Antibody Fv substitutions against UPF0122 protein VUQ09_04115

Target sequence: MQLEKTLKMNMLFDFYGELLTNKQQDYLHYYYREDYSLGEIAEQTGVTRQAVFDNIRRSEALLNDYEQSLQLYKKNKERQQKMNQLRTYIDKHYDQDQTLQALVRALK

Starting Fv: VH: QVQLVQSGAEVKKPGASVKVSCKAFGYTFTKSFIHWVRQAPGQGLEWVGWINPYWGVTHYAQKFQGRVTMTRDTSISTAYMELSRLRSDDTAVYYCARHPLRSGQTIESWGQGTMVTVSS VL: DIQMTQSPSSVSASVGDRVTIACQASQKIDSYLNWYQQRPGKAPQLLIYKASSLQSGVPSRFSGSGSGTDFTLTINSLQPEDFATYYCQQNWEDPFTFGGGTKLEIK

The site on VUQ09_04115 centers on target Glu18 through Tyr27, a helical stretch interrupted by a loop at Leu20 and Thr21. VH meets target Glu18 and a hydrophobic patch of Leu19, Tyr66, Leu70 and Leu72. VL meets the more polar target residues Asn22, Lys23, Asp26 and Tyr27.

Every structure and binding effect here is computed, not measured. Numbering is sequential along each chain. Each mutant is built on and compared with the parent, the best design so far.

Q: What does VH Trp50Val + VL Tyr32Ser do?

A: The tryptophan rests on target Leu19, while the tyrosine contacts target Asn22 and hydrogen-bonds to Asp26. The pair is predicted to destabilize the complex severely. No reliable binding geometry emerges, but shrinking two aromatic side chains probably costs packing on both halves of the site.

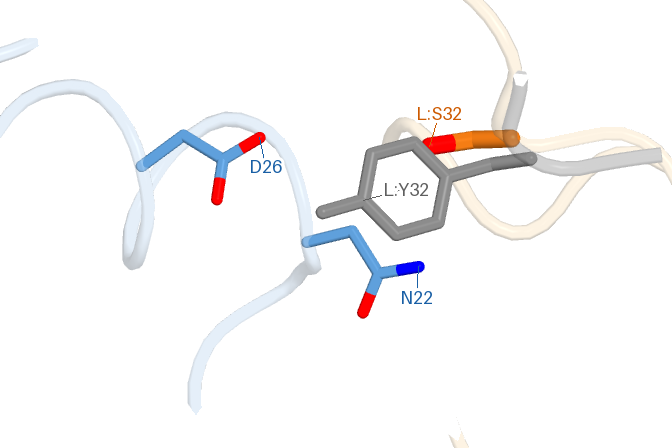
VL Tyr32Ser is shown by target Asn22 and Asp26, with the old side chain gray, the new one orange and target residues blue. Only one of the repeated predictions is pictured each time, with dashes for its possible hydrogen bonds; the discussion ignores those that don't recur across predictions.

Q: How does VH Phe33Asp + Asn52Arg fare?

A: Both original residues touch target Leu19, and the asparagine hydrogen-bonds to target Glu18. The mutant is expected to be a weaker binder. Its placement is uncertain, though two charged groups plausibly make poor neighbors for a leucine.

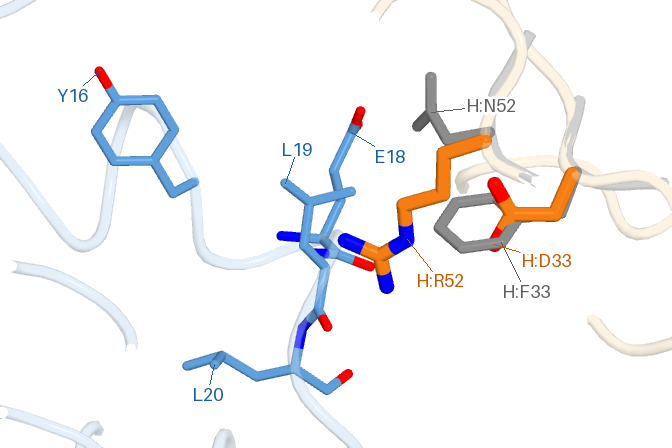
VH Phe33Asp + Asn52Arg is overlaid on the parent's pose near target Glu18 and Leu19.

Q: What follows from VL Lys28Pro?

A: This CDR-L1 lysine only grazes target Thr45 and Gly46. The modelled interface deteriorates sharply, leaving no dependable pose. Such marginal contacts do not explain the loss, although proline may distort the loop.

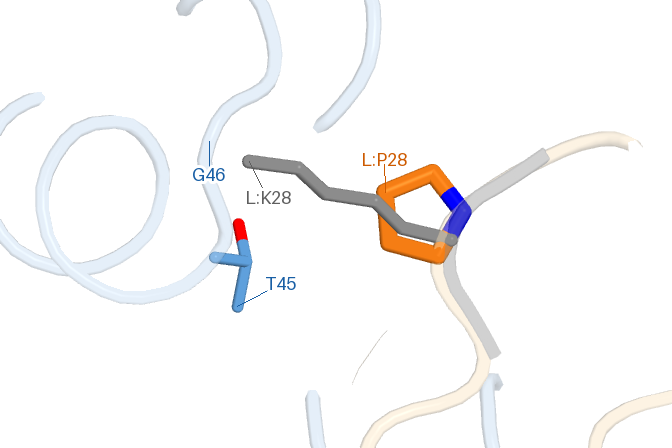
VL Lys28Pro is overlaid on the parent's pose near target Thr45 and Gly46.

Q: What about VH Phe33Tyr + VL Asp94Phe?

A: The phenylalanine lies against target Leu19, and the aspartate brushes target Thr21. Together the substitutions are expected to reduce affinity. The new contacts are unresolved, so the cause could be the added hydroxyl, the bulky ring or both.

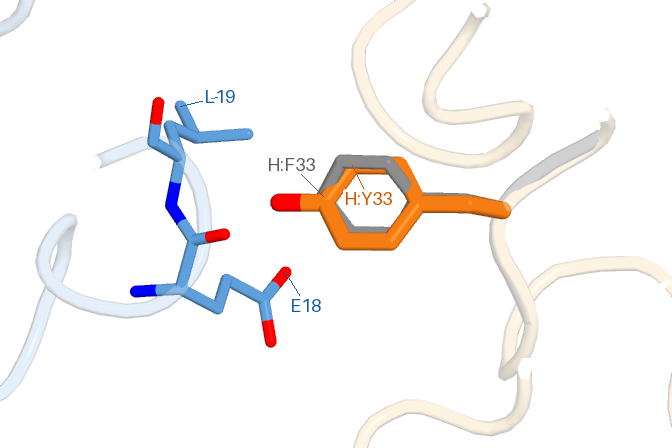
VH Phe33Tyr is superimposed on the parent's pose beside target Glu18 and Leu19.

Q: What happens with VL Trp92Asp + Asp94Tyr?

A: In CDR-L3, the tryptophan spans target Asn22, Lys23, Asp26 and Tyr27, with a backbone hydrogen bond to Lys23, while the aspartate skims target Thr21. A much weaker binder is expected, and it cannot be placed reliably. Losing the broad indole surface is a likely cause, though neither substitution is tested alone.

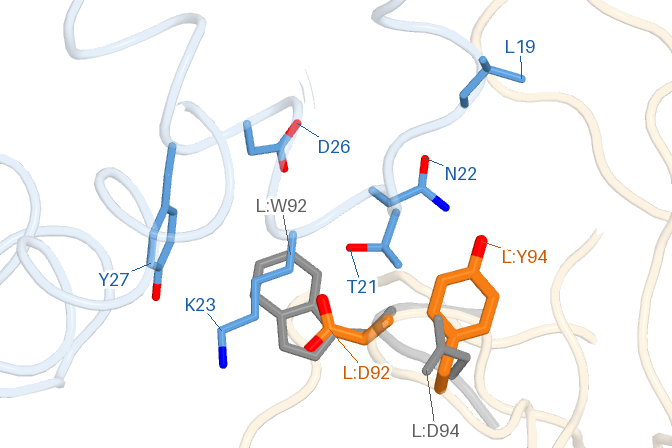
VL Trp92Asp + Asp94Tyr is overlaid on the parent's pose near target Thr21, Asn22, Lys23, Asp26 and Tyr27.

Q: What is the effect of VL Asn91Phe?

A: The asparagine is linked to target Asn22 by a backbone hydrogen bond. Phenylalanine is predicted to destabilize the complex greatly. No trustworthy pose results, but the ring may displace the backbone from its bonding position.

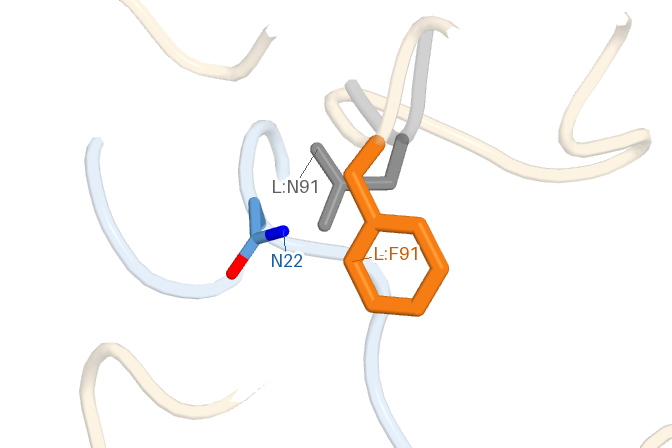
VL Asn91Phe is superimposed on the parent's pose beside target Asn22.

Q: And VL Asn91Gln?

A: The same link to target Asn22 is involved. The modelled interface deteriorates, though less than with phenylalanine, and the geometry is again uncertain. Glutamine keeps the amide and adds only one methylene, which suggests that size matters here.

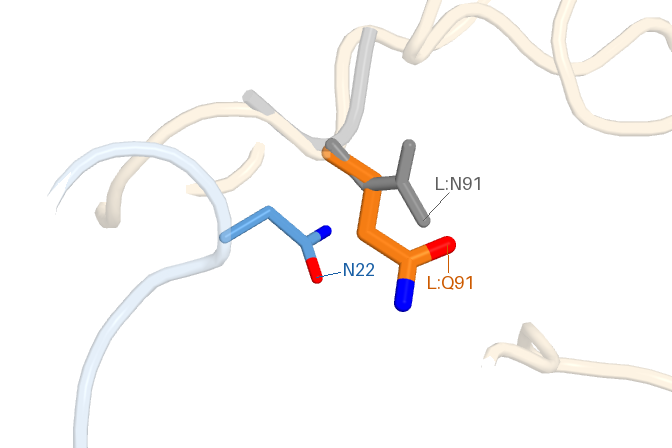
VL Asn91Gln appears with target Asn22.

Q: How does VL Lys28Ile + Asp30Glu compare?

A: The lysine lightly touches target Thr45 and Gly46, and the aspartate sits near the like charge of target Asp26. The pair is expected to reduce affinity substantially, with no clear binding mode. Glutamate keeps the negative charge and may bring it closer, but isoleucine could also contribute.

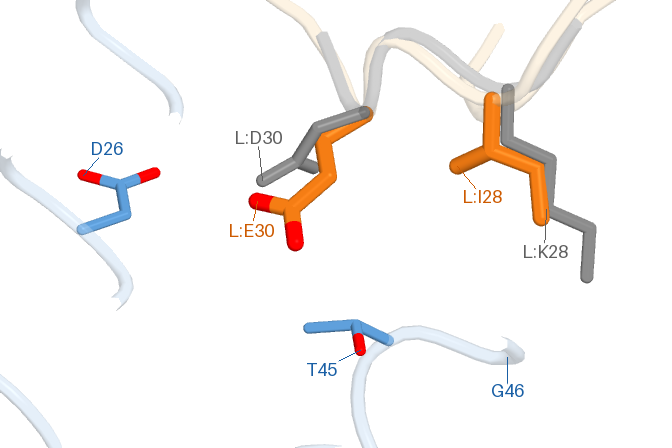
VL Lys28Ile + Asp30Glu is overlaid on the parent's pose near target Asp26, Thr45 and Gly46.

Q: What does VH Val57Leu + VL Tyr32Ser do?

A: The valine contacts target Tyr66, and the tyrosine engages target Asn22 and Asp26. The modelled interface deteriorates badly and cannot be resolved in detail. Both mutants carrying VL Tyr32Ser suffer heavily, which implicates the lost ring and hydrogen bond without isolating them.

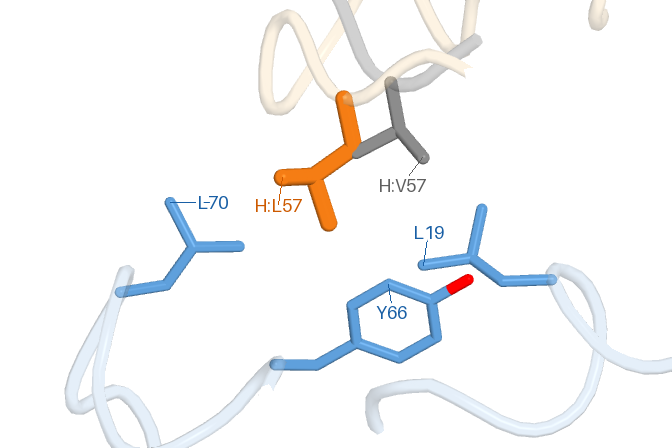
VH Val57Leu appears with target Leu19, Tyr66 and Leu70.

Q: What comes of VH Trp50Met?

A: This CDR-H2 tryptophan leans on target Leu19. Predicted affinity is essentially unchanged, and the parent stays. Methionine makes no persistent target contact, while VL Glu93 gains packing against target Lys23. The ring therefore seems dispensable.

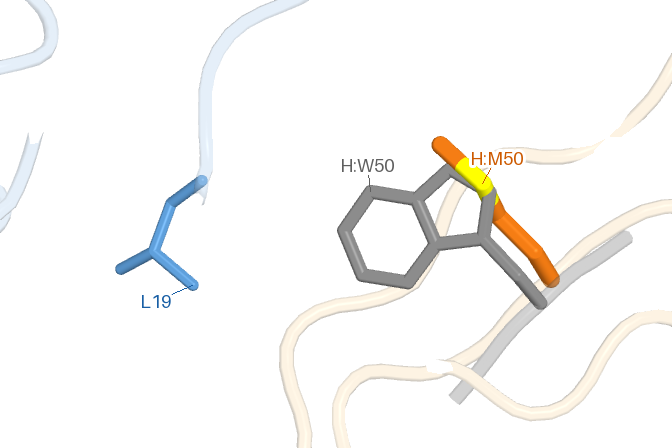
VH Trp50Met is drawn beside target Leu19.

Q: How does VL Glu93Asp fare?

A: This CDR-L3 glutamate forms a salt bridge with target Lys23. The substitution is predicted to stabilize the complex greatly, and the mutant becomes the parent. Aspartate keeps the bridge and also packs against the lysine, so the shorter side chain probably holds the charge pair more snugly.

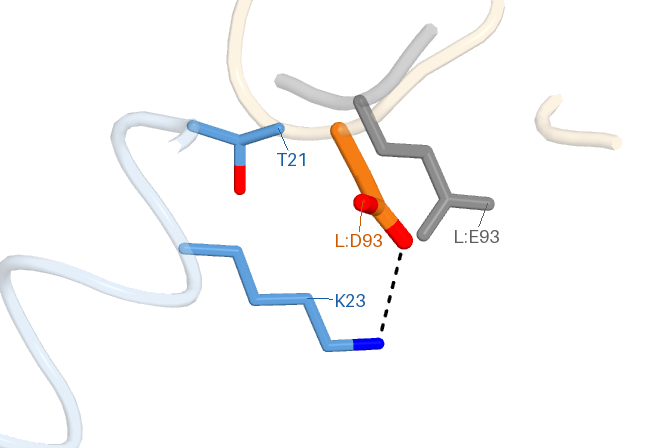
VL Glu93Asp is drawn beside target Thr21 and Lys23.

Q: What about VH Lys31Glu + VL Phe96Gln?

A: The CDR-H1 lysine has no lasting target contact, and the phenylalanine just reaches target Thr21. The pair is expected to enhance affinity, and both substitutions carry forward. Neither new residue contacts the target consistently, so the contacts leave the gain unexplained.

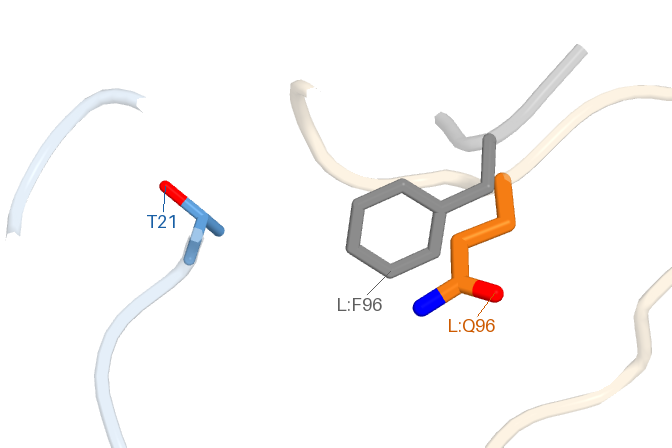
VL Phe96Gln appears with target Thr21.

Q: What happens with VL Trp92Ser + Asp94Asn?

A: The tryptophan covers target Asn22, Lys23, Asp26 and Tyr27, and the aspartate now rests against target Thr21. This mutant is expected to be a far weaker binder. Its pose is undetermined, but serine presumably cannot fill the space the indole leaves.

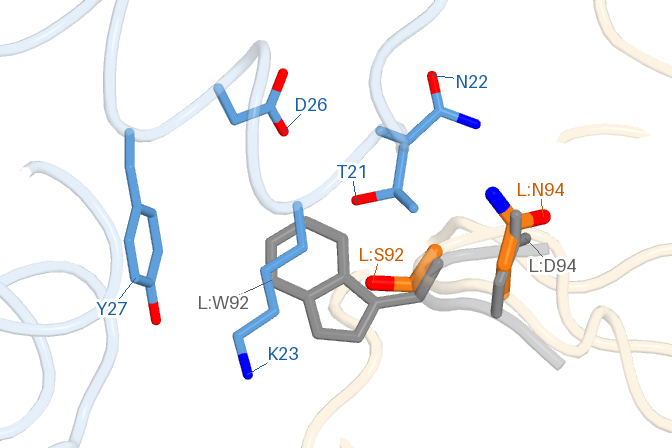
VL Trp92Ser + Asp94Asn is overlaid on the parent's pose near target Thr21, Asn22, Lys23, Asp26 and Tyr27.

Q: What follows from VL Asn91Thr + Trp92Asn?

A: The original residues make backbone hydrogen bonds to target Asn22 and Lys23, respectively, and the indole lies along that helix. The pair is predicted to destabilize the complex severely, with no credible pose. Again a large loss accompanies a small polar residue at VL 92, although the threonine may share the blame.

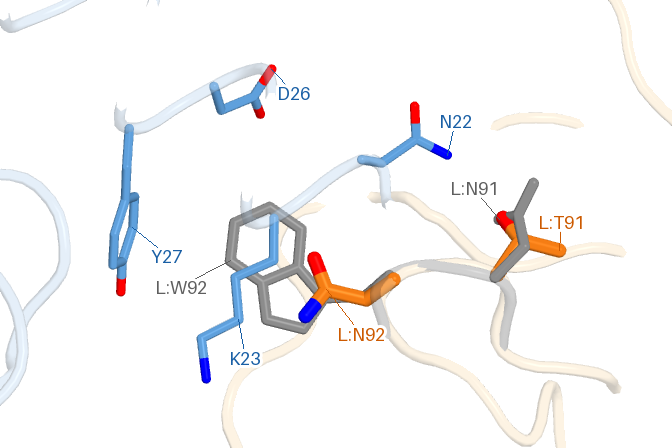
VL Asn91Thr + Trp92Asn is superimposed on the parent's pose by target Asn22, Lys23, Asp26 and Tyr27.

Q: What is the effect of VH Arg102Gly + VL Asp30Thr?

A: The CDR-H3 arginine holds no stable target contact, and the aspartate lies near the negative target Asp26. The modelled interface improves, making this mutant the parent. Neither new residue engages the target steadily, but VH Gly104 gains a backbone hydrogen bond to target Asn22. VH Gln105 also packs against that asparagine and hydrogen-bonds to the target Leu20 backbone, while VH Asn52 loses its bond to target Glu18. Glycine may let the loop settle and threonine may relieve repulsion, but their effects cannot be separated.

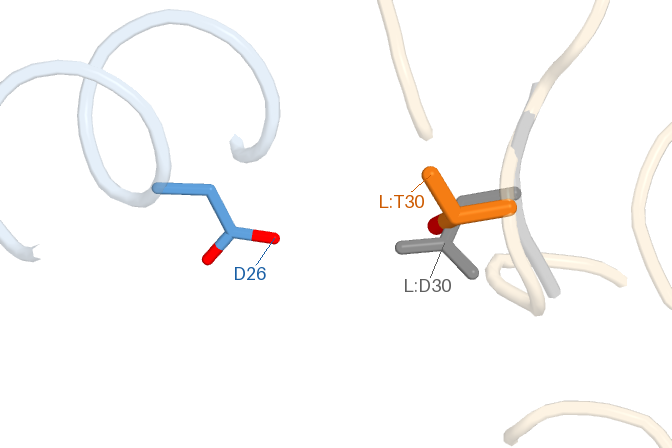
VL Asp30Thr is drawn beside target Asp26.

Q: How does VL Trp92Phe + Gln96Phe compare?

A: The tryptophan now reaches target Thr45 as well as its helical partners, while the glutamine has no regular target contact. The modelled interface is about as good as before, so the parent is retained. VL Phe92 packs only against target Lys23 but makes backbone hydrogen bonds with it and with Asn22. VL Phe96 finds no steady partner, and VL Asp94 loses its packing against target Thr21. A smaller aromatic ring apparently suffices at VL 92, at least in this pairing.

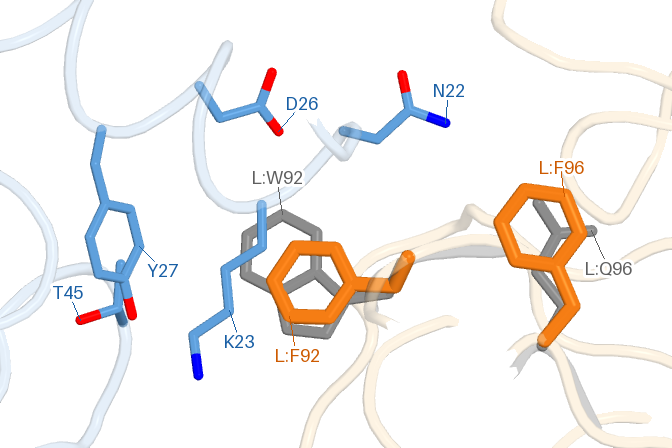
VL Trp92Phe + Gln96Phe appears with target Asn22, Lys23, Asp26, Tyr27 and Thr45.

Q: What does VH Trp55Tyr + VL Lys28Tyr do?

A: The tryptophan covers target Leu19, Leu70 and Leu72, and the lysine grazes target Thr45 and Gly46. Affinity is expected to stay roughly level, and the parent remains. VH Tyr55 keeps the first two leucines but loses the third, while VL Tyr28 settles against target Thr45. The effects may cancel, or both may be small.

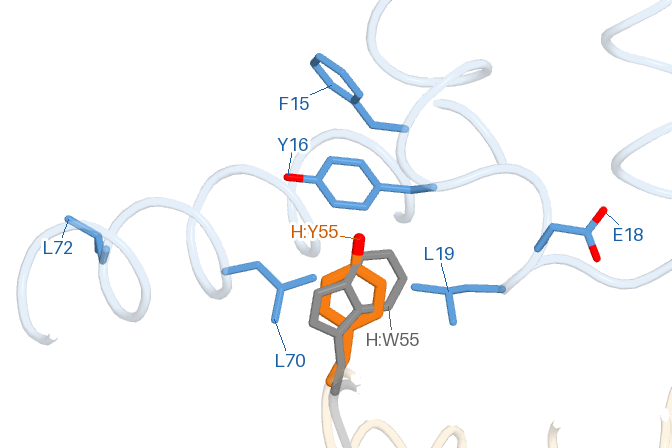
VH Trp55Tyr is shown among target residues including Leu19, Leu70 and Leu72.

The best design overall carries VH Lys31Glu + Arg102Gly and VL Asp30Thr + Glu93Asp + Phe96Gln. Its interface is modelled with confidence, and it is expected to be a much stronger binder than the starting Fv.

Final Fv: VH: QVQLVQSGAEVKKPGASVKVSCKAFGYTFTESFIHWVRQAPGQGLEWVGWINPYWGVTHYAQKFQGRVTMTRDTSISTAYMELSRLRSDDTAVYYCARHPLGSGQTIESWGQGTMVTVSS VL: DIQMTQSPSSVSASVGDRVTIACQASQKITSYLNWYQQRPGKAPQLLIYKASSLQSGVPSRFSGSGSGTDFTLTINSLQPEDFATYYCQQNWDDPQTFGGGTKLEIK

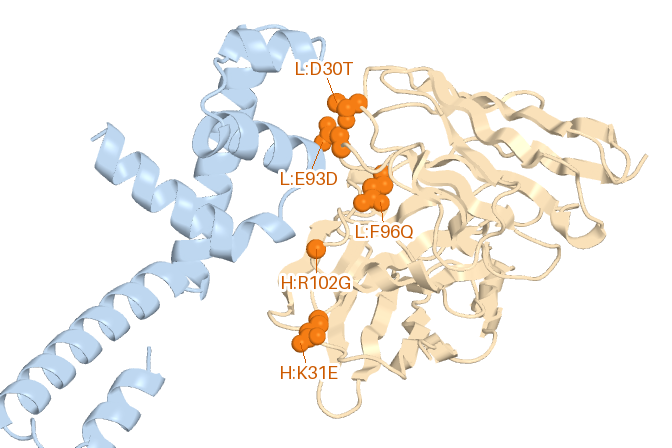
The whole final complex shows the target in pale blue and the binder in pale orange, with side chains that differ from the start as orange spheres.

On the polar half of this site, the predictions favor a short acidic side chain at VL 93 for target Lys23, the only gain traced to a single substitution. They also favor an aromatic ring at VL 92, asparagine at VL 91 beside target Asn22, and tyrosine at VL 32 against target Asp26. A neutral VL 30 together with glycine at VH 102 is preferred, accompanied by CDR-H3 hydrogen bonds to target Leu20 and Asn22.

On the hydrophobic half, they favor uncharged packing around target Leu19 from VH Phe33, Asn52, Val57 and an aromatic residue at VH 55, with tryptophan or methionine at VH 50. They disfavor proline at VL 28 and larger residues at VL 91. Judging from paired substitutions only, they also disfavor charges at VH 33 and 52, serine at VL 32 and small polar residues at VL 92.